# Substitutions in a minibinder against an Oenococcus DUF1934 protein

Target, a DUF1934 domain-containing protein from Oenococcus: MTKEFKTPINIEITSDVDRAGDKENVHQQAQGSLLFNEDHSYTILYDMAGDLVRLEIAPEKTRTVYFGHNGKTVMVYDEMMDQAKSTYMSDYGAMDMLVKTASVDFDQVDGQGMLHIKYELFQNEASLGKFDLTLQFVPTVSTID

Starting minibinder, 63 residues: NRRPYGQAGRALEAHFLYAMLYPLESLYENLVAMGGEAEALAREVYEEIEDTKEVIEEIERRQ

Computed backbone of the complex, before any changes:
Amino acid sequence: MTKEFKTPINIEITSDVDRAGDKENVHQQAQGSLLFNEDHSYTILYDMAGDLVRLEIAPEKTRTVYFGHNGKTVMVYDEMMDQAKSTYMSDYGAMDMLVKTASVDFDQVDGQGMLHIKYELFQNEASLGKFDLTLQFVPTVSTID
Amino acid sequence: NRRPYGQAGRALEAHFLYAMLYPLESLYENLVAMGGEAEALAREVYEEIEDTKEVIEEIERRQ
């Protein structure tokens, strides 16, 4: 018997970006769903301007995998890997990258919570920047056990 | 031959968009410096840079 649930959520995404001292802070909003899976993993699904994003959050919560572009963009955020292979799909083809993850933190209570990922991105041993990504979510309706 | 944001072929979260600008600009500069047969690829990279900037501008406008 599988205990799974799906909760609709409103999401705020905050991106703090540092590209060689060029700093930006950007806020975006999305609507989606939080799923609790049988293996105690979580899935966050959301629509980012027509692109369906899927985040798979491992049960130990030190690893999150991002899927975009119908699964063609795959970013691996894993604290336990020195550098994780990832792929970004562009209009001109797939670009292979390496992700060095400083931290992955996830917590939720009754569908309200946060996913916080700090990472550095590399291509051909050159840093593309440091990123502090915070995805905050709340249920679109009240959740009472 | 530009694409609006939100279509297939773009990851649309700001952190990806900003991440891509630096390596694309560096690649563009290198391809321009090579010249010759690299010019066609330089033009393709230039279009990607401009498309990325347009998506960033739209995201910031919505905030």

The site lies mostly on the target's strands, which display aromatic residues (Tyr46, Tyr66, Tyr88, Phe131), methionines (Met48, Met95, Met97) and charges (Arg19, Glu24, Asp51). Target loops add His69 and Tyr92.

All structures and binding effects here are predicted by computation, not measured. Each candidate is made from, and compared with, the best design so far, called the template.

## The leading loop and first helix

Q: What follows from changing leucine 12 to histidine in the binder's leading loop and methionine 20 to tyrosine in its first helix?

A: Predicted affinity rises, and this candidate becomes the template. The starting design has no reliable placement on the target. Now His12 lies against target Met48 and Ala49, with a backbone hydrogen bond to Gln28, while Tyr20 rests on target Tyr88 and Met95. Both rings plausibly help seat the binder, but neither is tested alone.

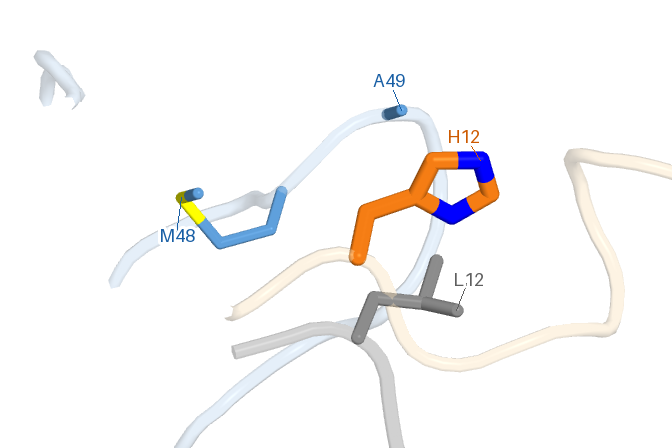
Leucine 12 to histidine near target Met48 and Ala49, with the old side chain gray, the new one orange and target residues blue. The close-ups each come from a single predicted structure, whose polar contacts are dashed; only those that persist from model to model count as bonds in the text.

Q: How does phenylalanine 16 to glutamate fare, paired with glutamate 60 to lysine in the second helix?

A: The pair is predicted to improve binding and is carried forward. Phe16 only leans on target Tyr66, His69 and Thr73, whereas Glu16 hydrogen-bonds to the tyrosine and threonine, despite the like charge of target Asp51 nearby. Lys60 turns a repulsion with target Glu24 into a salt bridge. Either substitution could account for the gain.

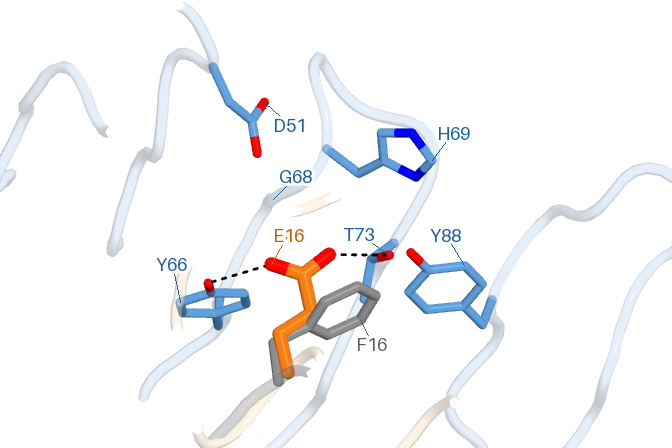
Phenylalanine 16 to glutamate, with target Asp51, Tyr66, His69 and Thr73.

Q: What about glycine 9 to alanine with glutamate 13 to aspartate, both in the loop?

A: The candidate ranks about level, so the template stays. Ala9 loses a backbone hydrogen bond to target His69. The shorter Asp13 keeps target Tyr46 and Met48 but no longer reaches Ile13 or Tyr66, suggesting that those contacts are dispensable.

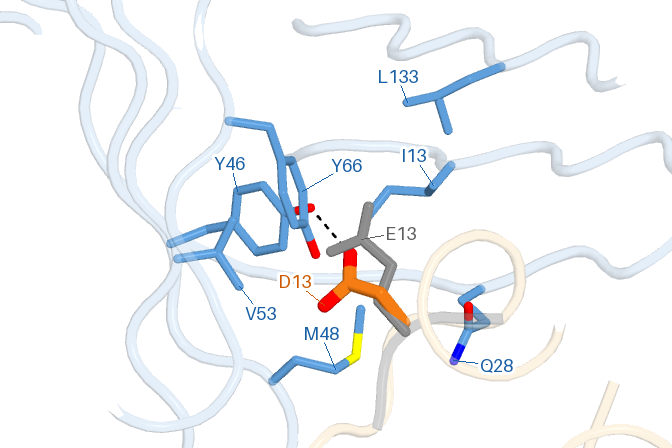
Glutamate 13 to aspartate, with target Ile13, Tyr46, Met48 and Tyr66.

Q: What does tyrosine 18 to isoleucine do in the first helix?

A: Predicted affinity falls. Isoleucine still touches target Val17 and Phe131 but lacks the hydroxyl that bonds to target Glu24. Binder Tyr22 also slips off target Val17 and Phe131, so Tyr18 may support its neighbor as well.

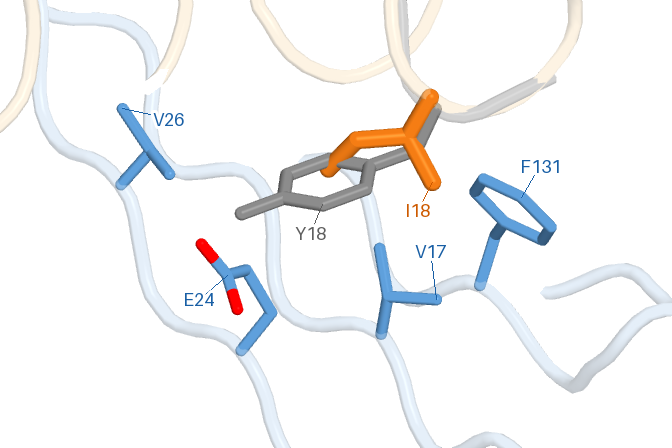
Tyrosine 18 to isoleucine, with target Val17, Glu24 and Phe131.

Q: How does shortening glutamate 16 to aspartate affect the ranking?

A: It hardly moves, and Glu16 stays. Aspartate keeps the hydrogen bonds to target Tyr66 and Thr73 while losing touch with Gly68. Either length of acid seems to suit these hydroxyls.

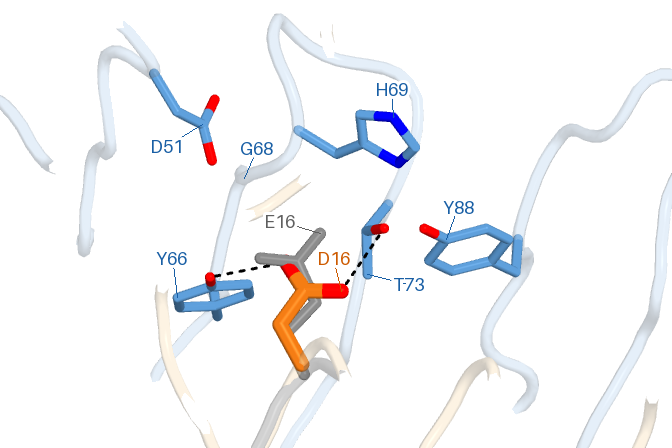
Glutamate 16 to aspartate, with target Tyr66, Gly68 and Thr73.

Q: And histidine 15 to asparagine, next door?

A: Predicted affinity holds steady, leaving the template as it is. Asn15 retains the backbone bond to target Ser15 and contact with Leu133. The histidine's contacts with target Tyr66 and Tyr119 disappear, apparently at little cost.

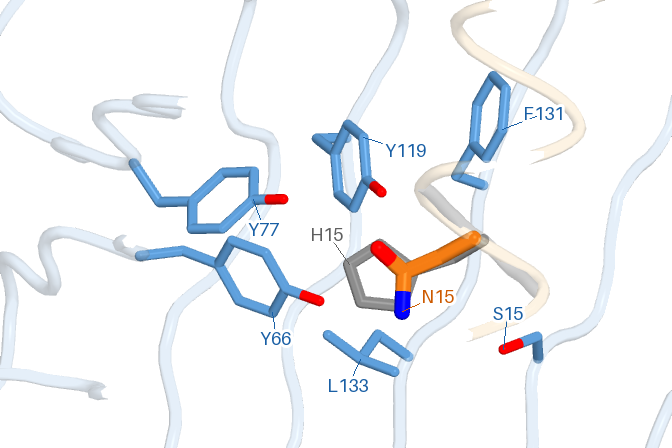
Histidine 15 to asparagine, with target Ser15, Tyr66, Tyr119 and Leu133.

Q: Where does glutamate 13 to glutamine rank, combined with glutamate 48 to serine in the second helix?

A: It ranks lower. Gln13 keeps target Ile13 and Tyr46 but loses Met48 and Tyr66, while Ser48 still meets target Tyr92. Asp13 also gives up target Tyr66, without penalty, so the lost methionine contact or the removal of two negative charges is a likelier cause. The substitutions cannot be separated.

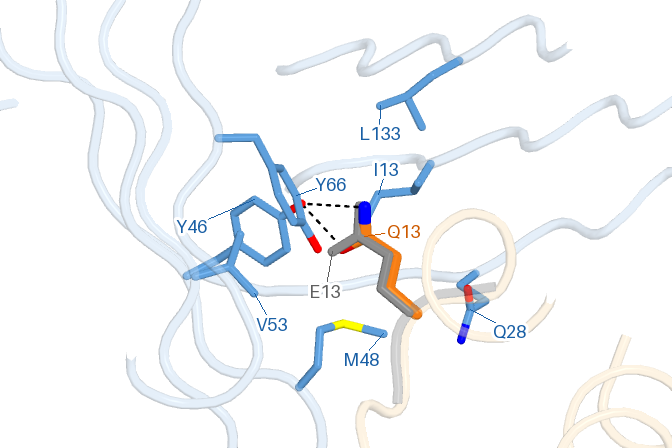
Glutamate 13 to glutamine, with target Ile13, Tyr46, Met48 and Tyr66.

## Along the first helix

Q: What happens with alanine 14 to threonine and alanine 19 to leucine?

A: Predicted affinity falls sharply, and the binder can no longer be placed with confidence. In the template, Ala14 sits against target Val26 with a backbone bond to Gln28, and Ala19 against target Phe131. Larger side chains may crowd this close approach, though either could be responsible.

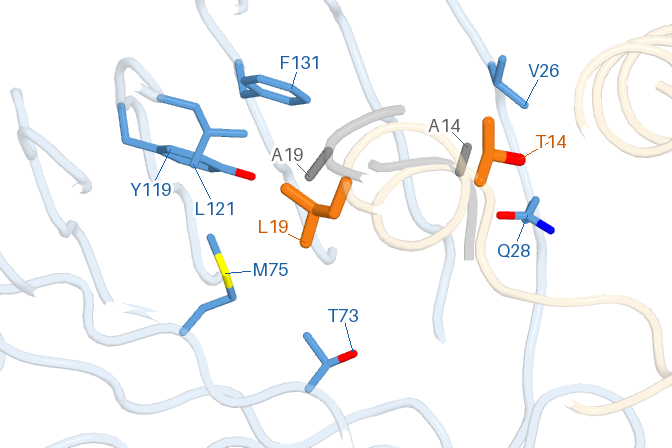
Alanine 19 to leucine and alanine 14 to threonine, with target Val26, Gln28 and Phe131.

Q: What is the effect of tyrosine 22 to serine?

A: The ranking is essentially unchanged, and Tyr22 remains. Its ring covers target Val17, Arg19, Leu128 and Phe131. Serine covers less but hydrogen-bonds to target Arg19 and the Leu128 backbone, which may compensate.

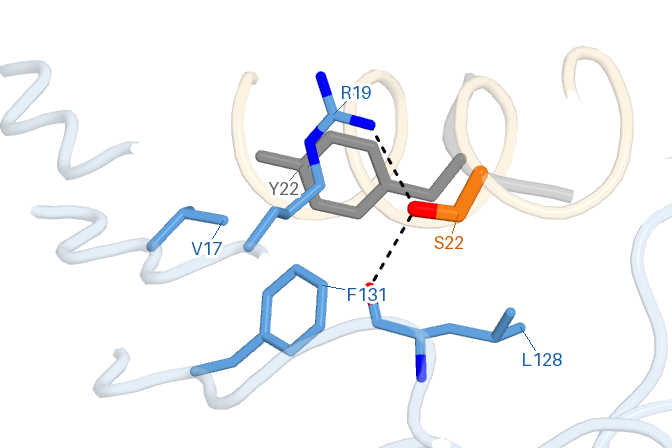
Tyrosine 22 to serine, with target Val17, Arg19, Leu128 and Phe131.

Q: How does leucine 24 to tyrosine compare with the template?

A: It is predicted to impair binding severely. Leu24 rests on target Met95, whereas the tyrosine candidate has no dependable docked arrangement. The ring may be too large, but there are no contacts to confirm that.

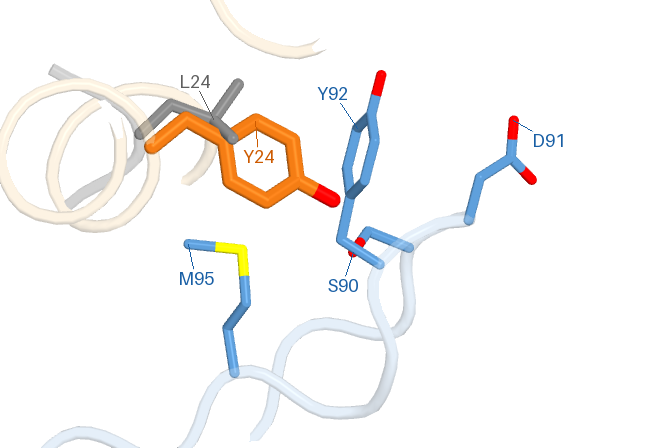
Leucine 24 to tyrosine, laid onto the template's pose, with target Tyr92 and Met95.

Q: What comes of proline 23 to leucine?

A: Predicted affinity rises, and Leu23 joins the template. It keeps proline's contacts with target Met97 and Leu128 and extends to Met95. Leucine probably fills this hydrophobic patch better, and it is generally more comfortable in a helix. Elsewhere, binder Ala11 and His15 gain hydrogen bonds to target Tyr88 and Tyr66, respectively.

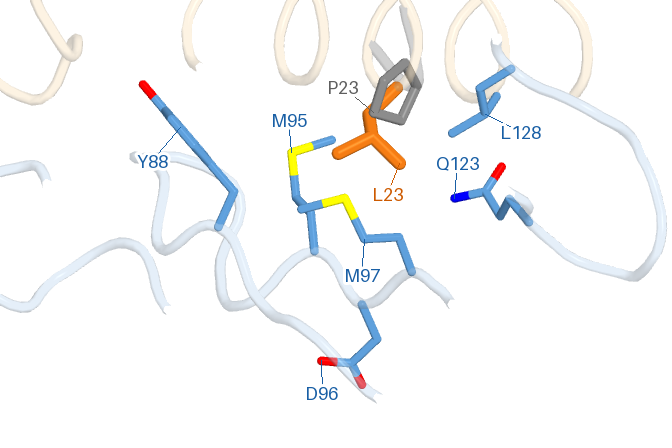
Proline 23 to leucine, with target Met95, Met97 and Leu128.

Q: What if alanine 14 to threonine accompanies histidine 15 to methionine?

A: The candidate ranks far lower. The binder shifts, and Thr14 meets target Tyr88 instead of Val26. Met15 loses the hydrogen bonds to target Ser15, Tyr66 and Tyr119, and binder His12 loses its own to target Gln28 and Asp51. Thr14 features in two steep drops, which makes it suspect, but it is not isolated in either.

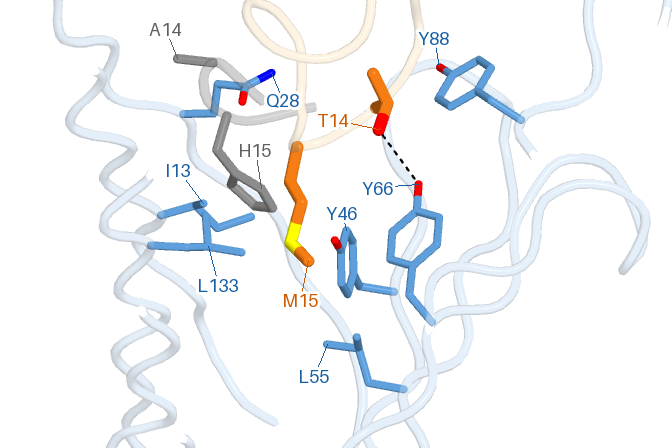
Histidine 15 to methionine and alanine 14 to threonine, the old binder laid onto the new pose, with target Gln28, Tyr66 and Tyr88.

## Across both helices and the end loops

Q: How do leucine 41 to threonine, in the second helix, and glutamine 63 to lysine, at the binder's tail, fare together?

A: They are predicted to impair binding. The smaller, more polar Thr41 lets go of target Tyr92. Lys63 only grazes target His27, whose backbone Gln63 hydrogen-bonds. Either loss could matter.

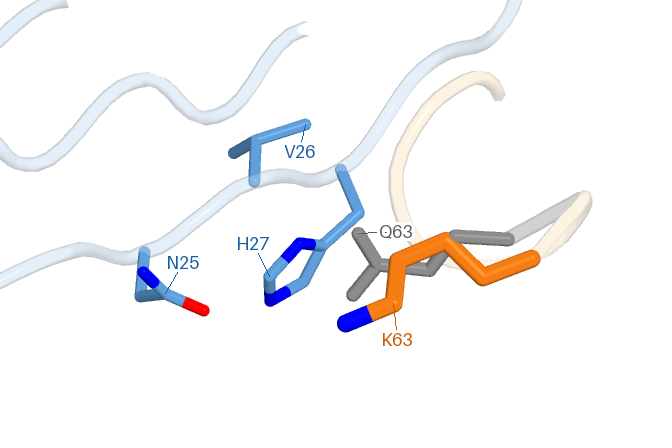
Glutamine 63 to lysine, with target Asn25, Val26 and His27.

Q: What does serine 26 to isoleucine do in the first helix?

A: Predicted affinity is much the same, so Ser26 stays. A hydrogen bond to target Gln123 gives way to packing against Gln123 and Leu128, seemingly an even trade.

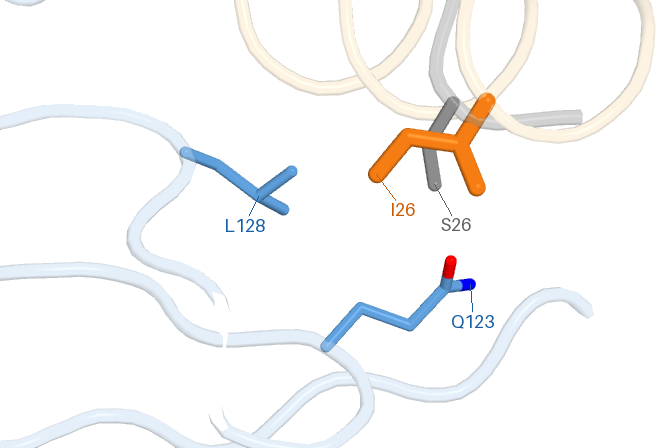
Serine 26 to isoleucine, with target Gln123 and Leu128.

Q: What about two loop substitutions, arginine 10 to tyrosine and glutamine 63 to histidine?

A: This candidate ranks lower. Tyr10 merely brushes target Asp51 and His69, losing the backbone bond to the latter. His63 leans on target Gln28 instead of bonding to His27. Both replacements of Gln63 lose that bond and accompany a drop, hinting that it matters, though each comes with another substitution.

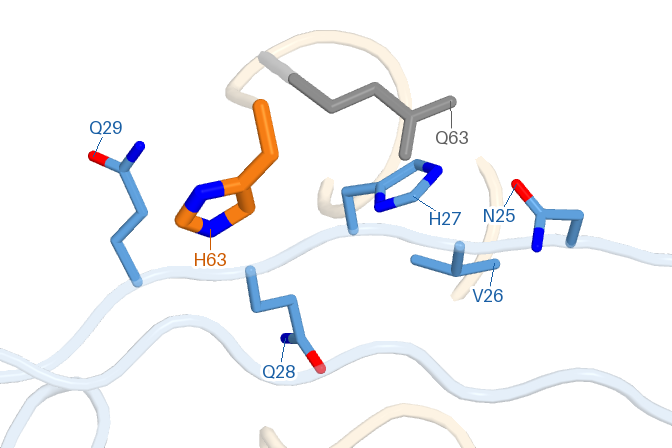
Glutamine 63 to histidine, with target His27 and Gln28.

Q: What results from glutamate 16 to tryptophan with isoleucine 59 to leucine, one in each helix?

A: Predicted affinity falls. Trp16 still bonds to target Thr73 but leaves Tyr66 for Tyr88 and Met97. Leu59 has only a glancing contact with target Gln28, where Ile59 packs. Binder Ala11 and His12 also lose hydrogen bonds, so the bulky ring may disturb the loop, although Leu59 could share the blame.

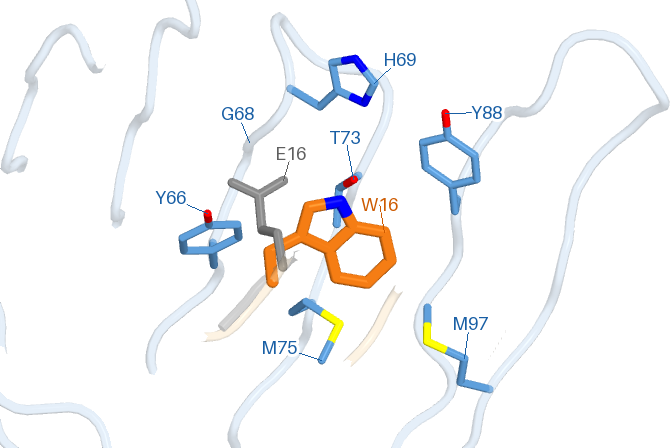
Glutamate 16 to tryptophan, with target Tyr66, Thr73, Tyr88 and Met97.

Q: What does glycine 9 to alanine do on its own?

A: The candidate ties with the template, which keeps Gly9. Both residues hydrogen-bond to target Tyr88 through the backbone, so the added methyl appears to matter little.

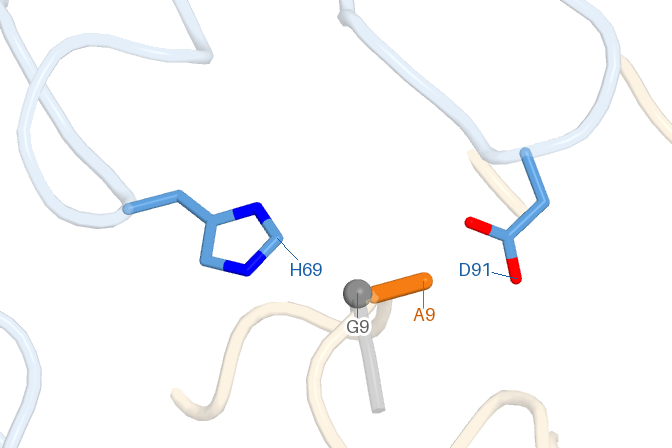
Glycine 9 to alanine, with target His69 and Asp91.

## The whole interface

The best design carries His12, Glu16, Tyr20, Leu23 and Lys60, and ranks far higher than the start: NRRPYGQAGRAHEAHELYAYLYLLESLYENLVAMGGEAEALAREVYEEIEDTKEVIEEIKRRQ

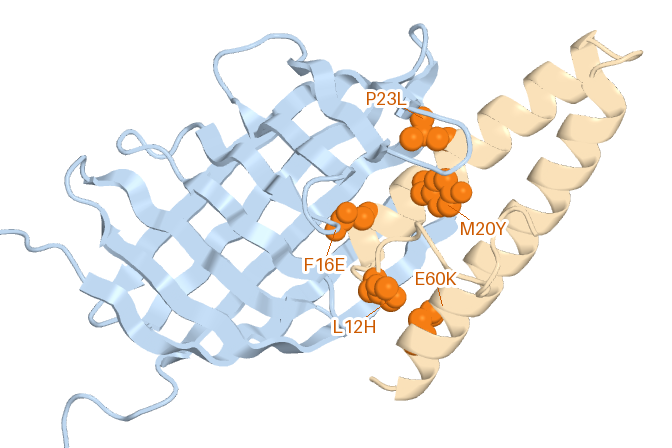
The final complex, with the target pale blue, the binder pale orange and side chains that differ from the start as orange spheres.

The predictions favor a binder whose leading loop and first helix carry most of the interface. One end is polar: His12 bonds to target Gln28 and Asp51, and acids of either length at binder positions 13 and 16 meet target hydroxyls. Farther along, they favor Tyr18 reaching target Glu24, Tyr20 against target Tyr88, and Leu23 on the target's methionines. Lys60 opposite target Glu24, Leu41 on target Tyr92 and Gln63 at the tail appear to add support. Among these preferences, only Tyr18 and Leu23 show an advantage in single substitutions.

Binder positions 9, 15, 22 and 26 tolerate alanine, asparagine, serine and isoleucine, respectively. The predictions disfavor tyrosine at 24 and isoleucine at 18. On the weaker evidence of paired substitutions, they also warn against enlarging Ala14 or Ala19, and against glutamine at 13, methionine at 15 or a bulky aromatic at 16.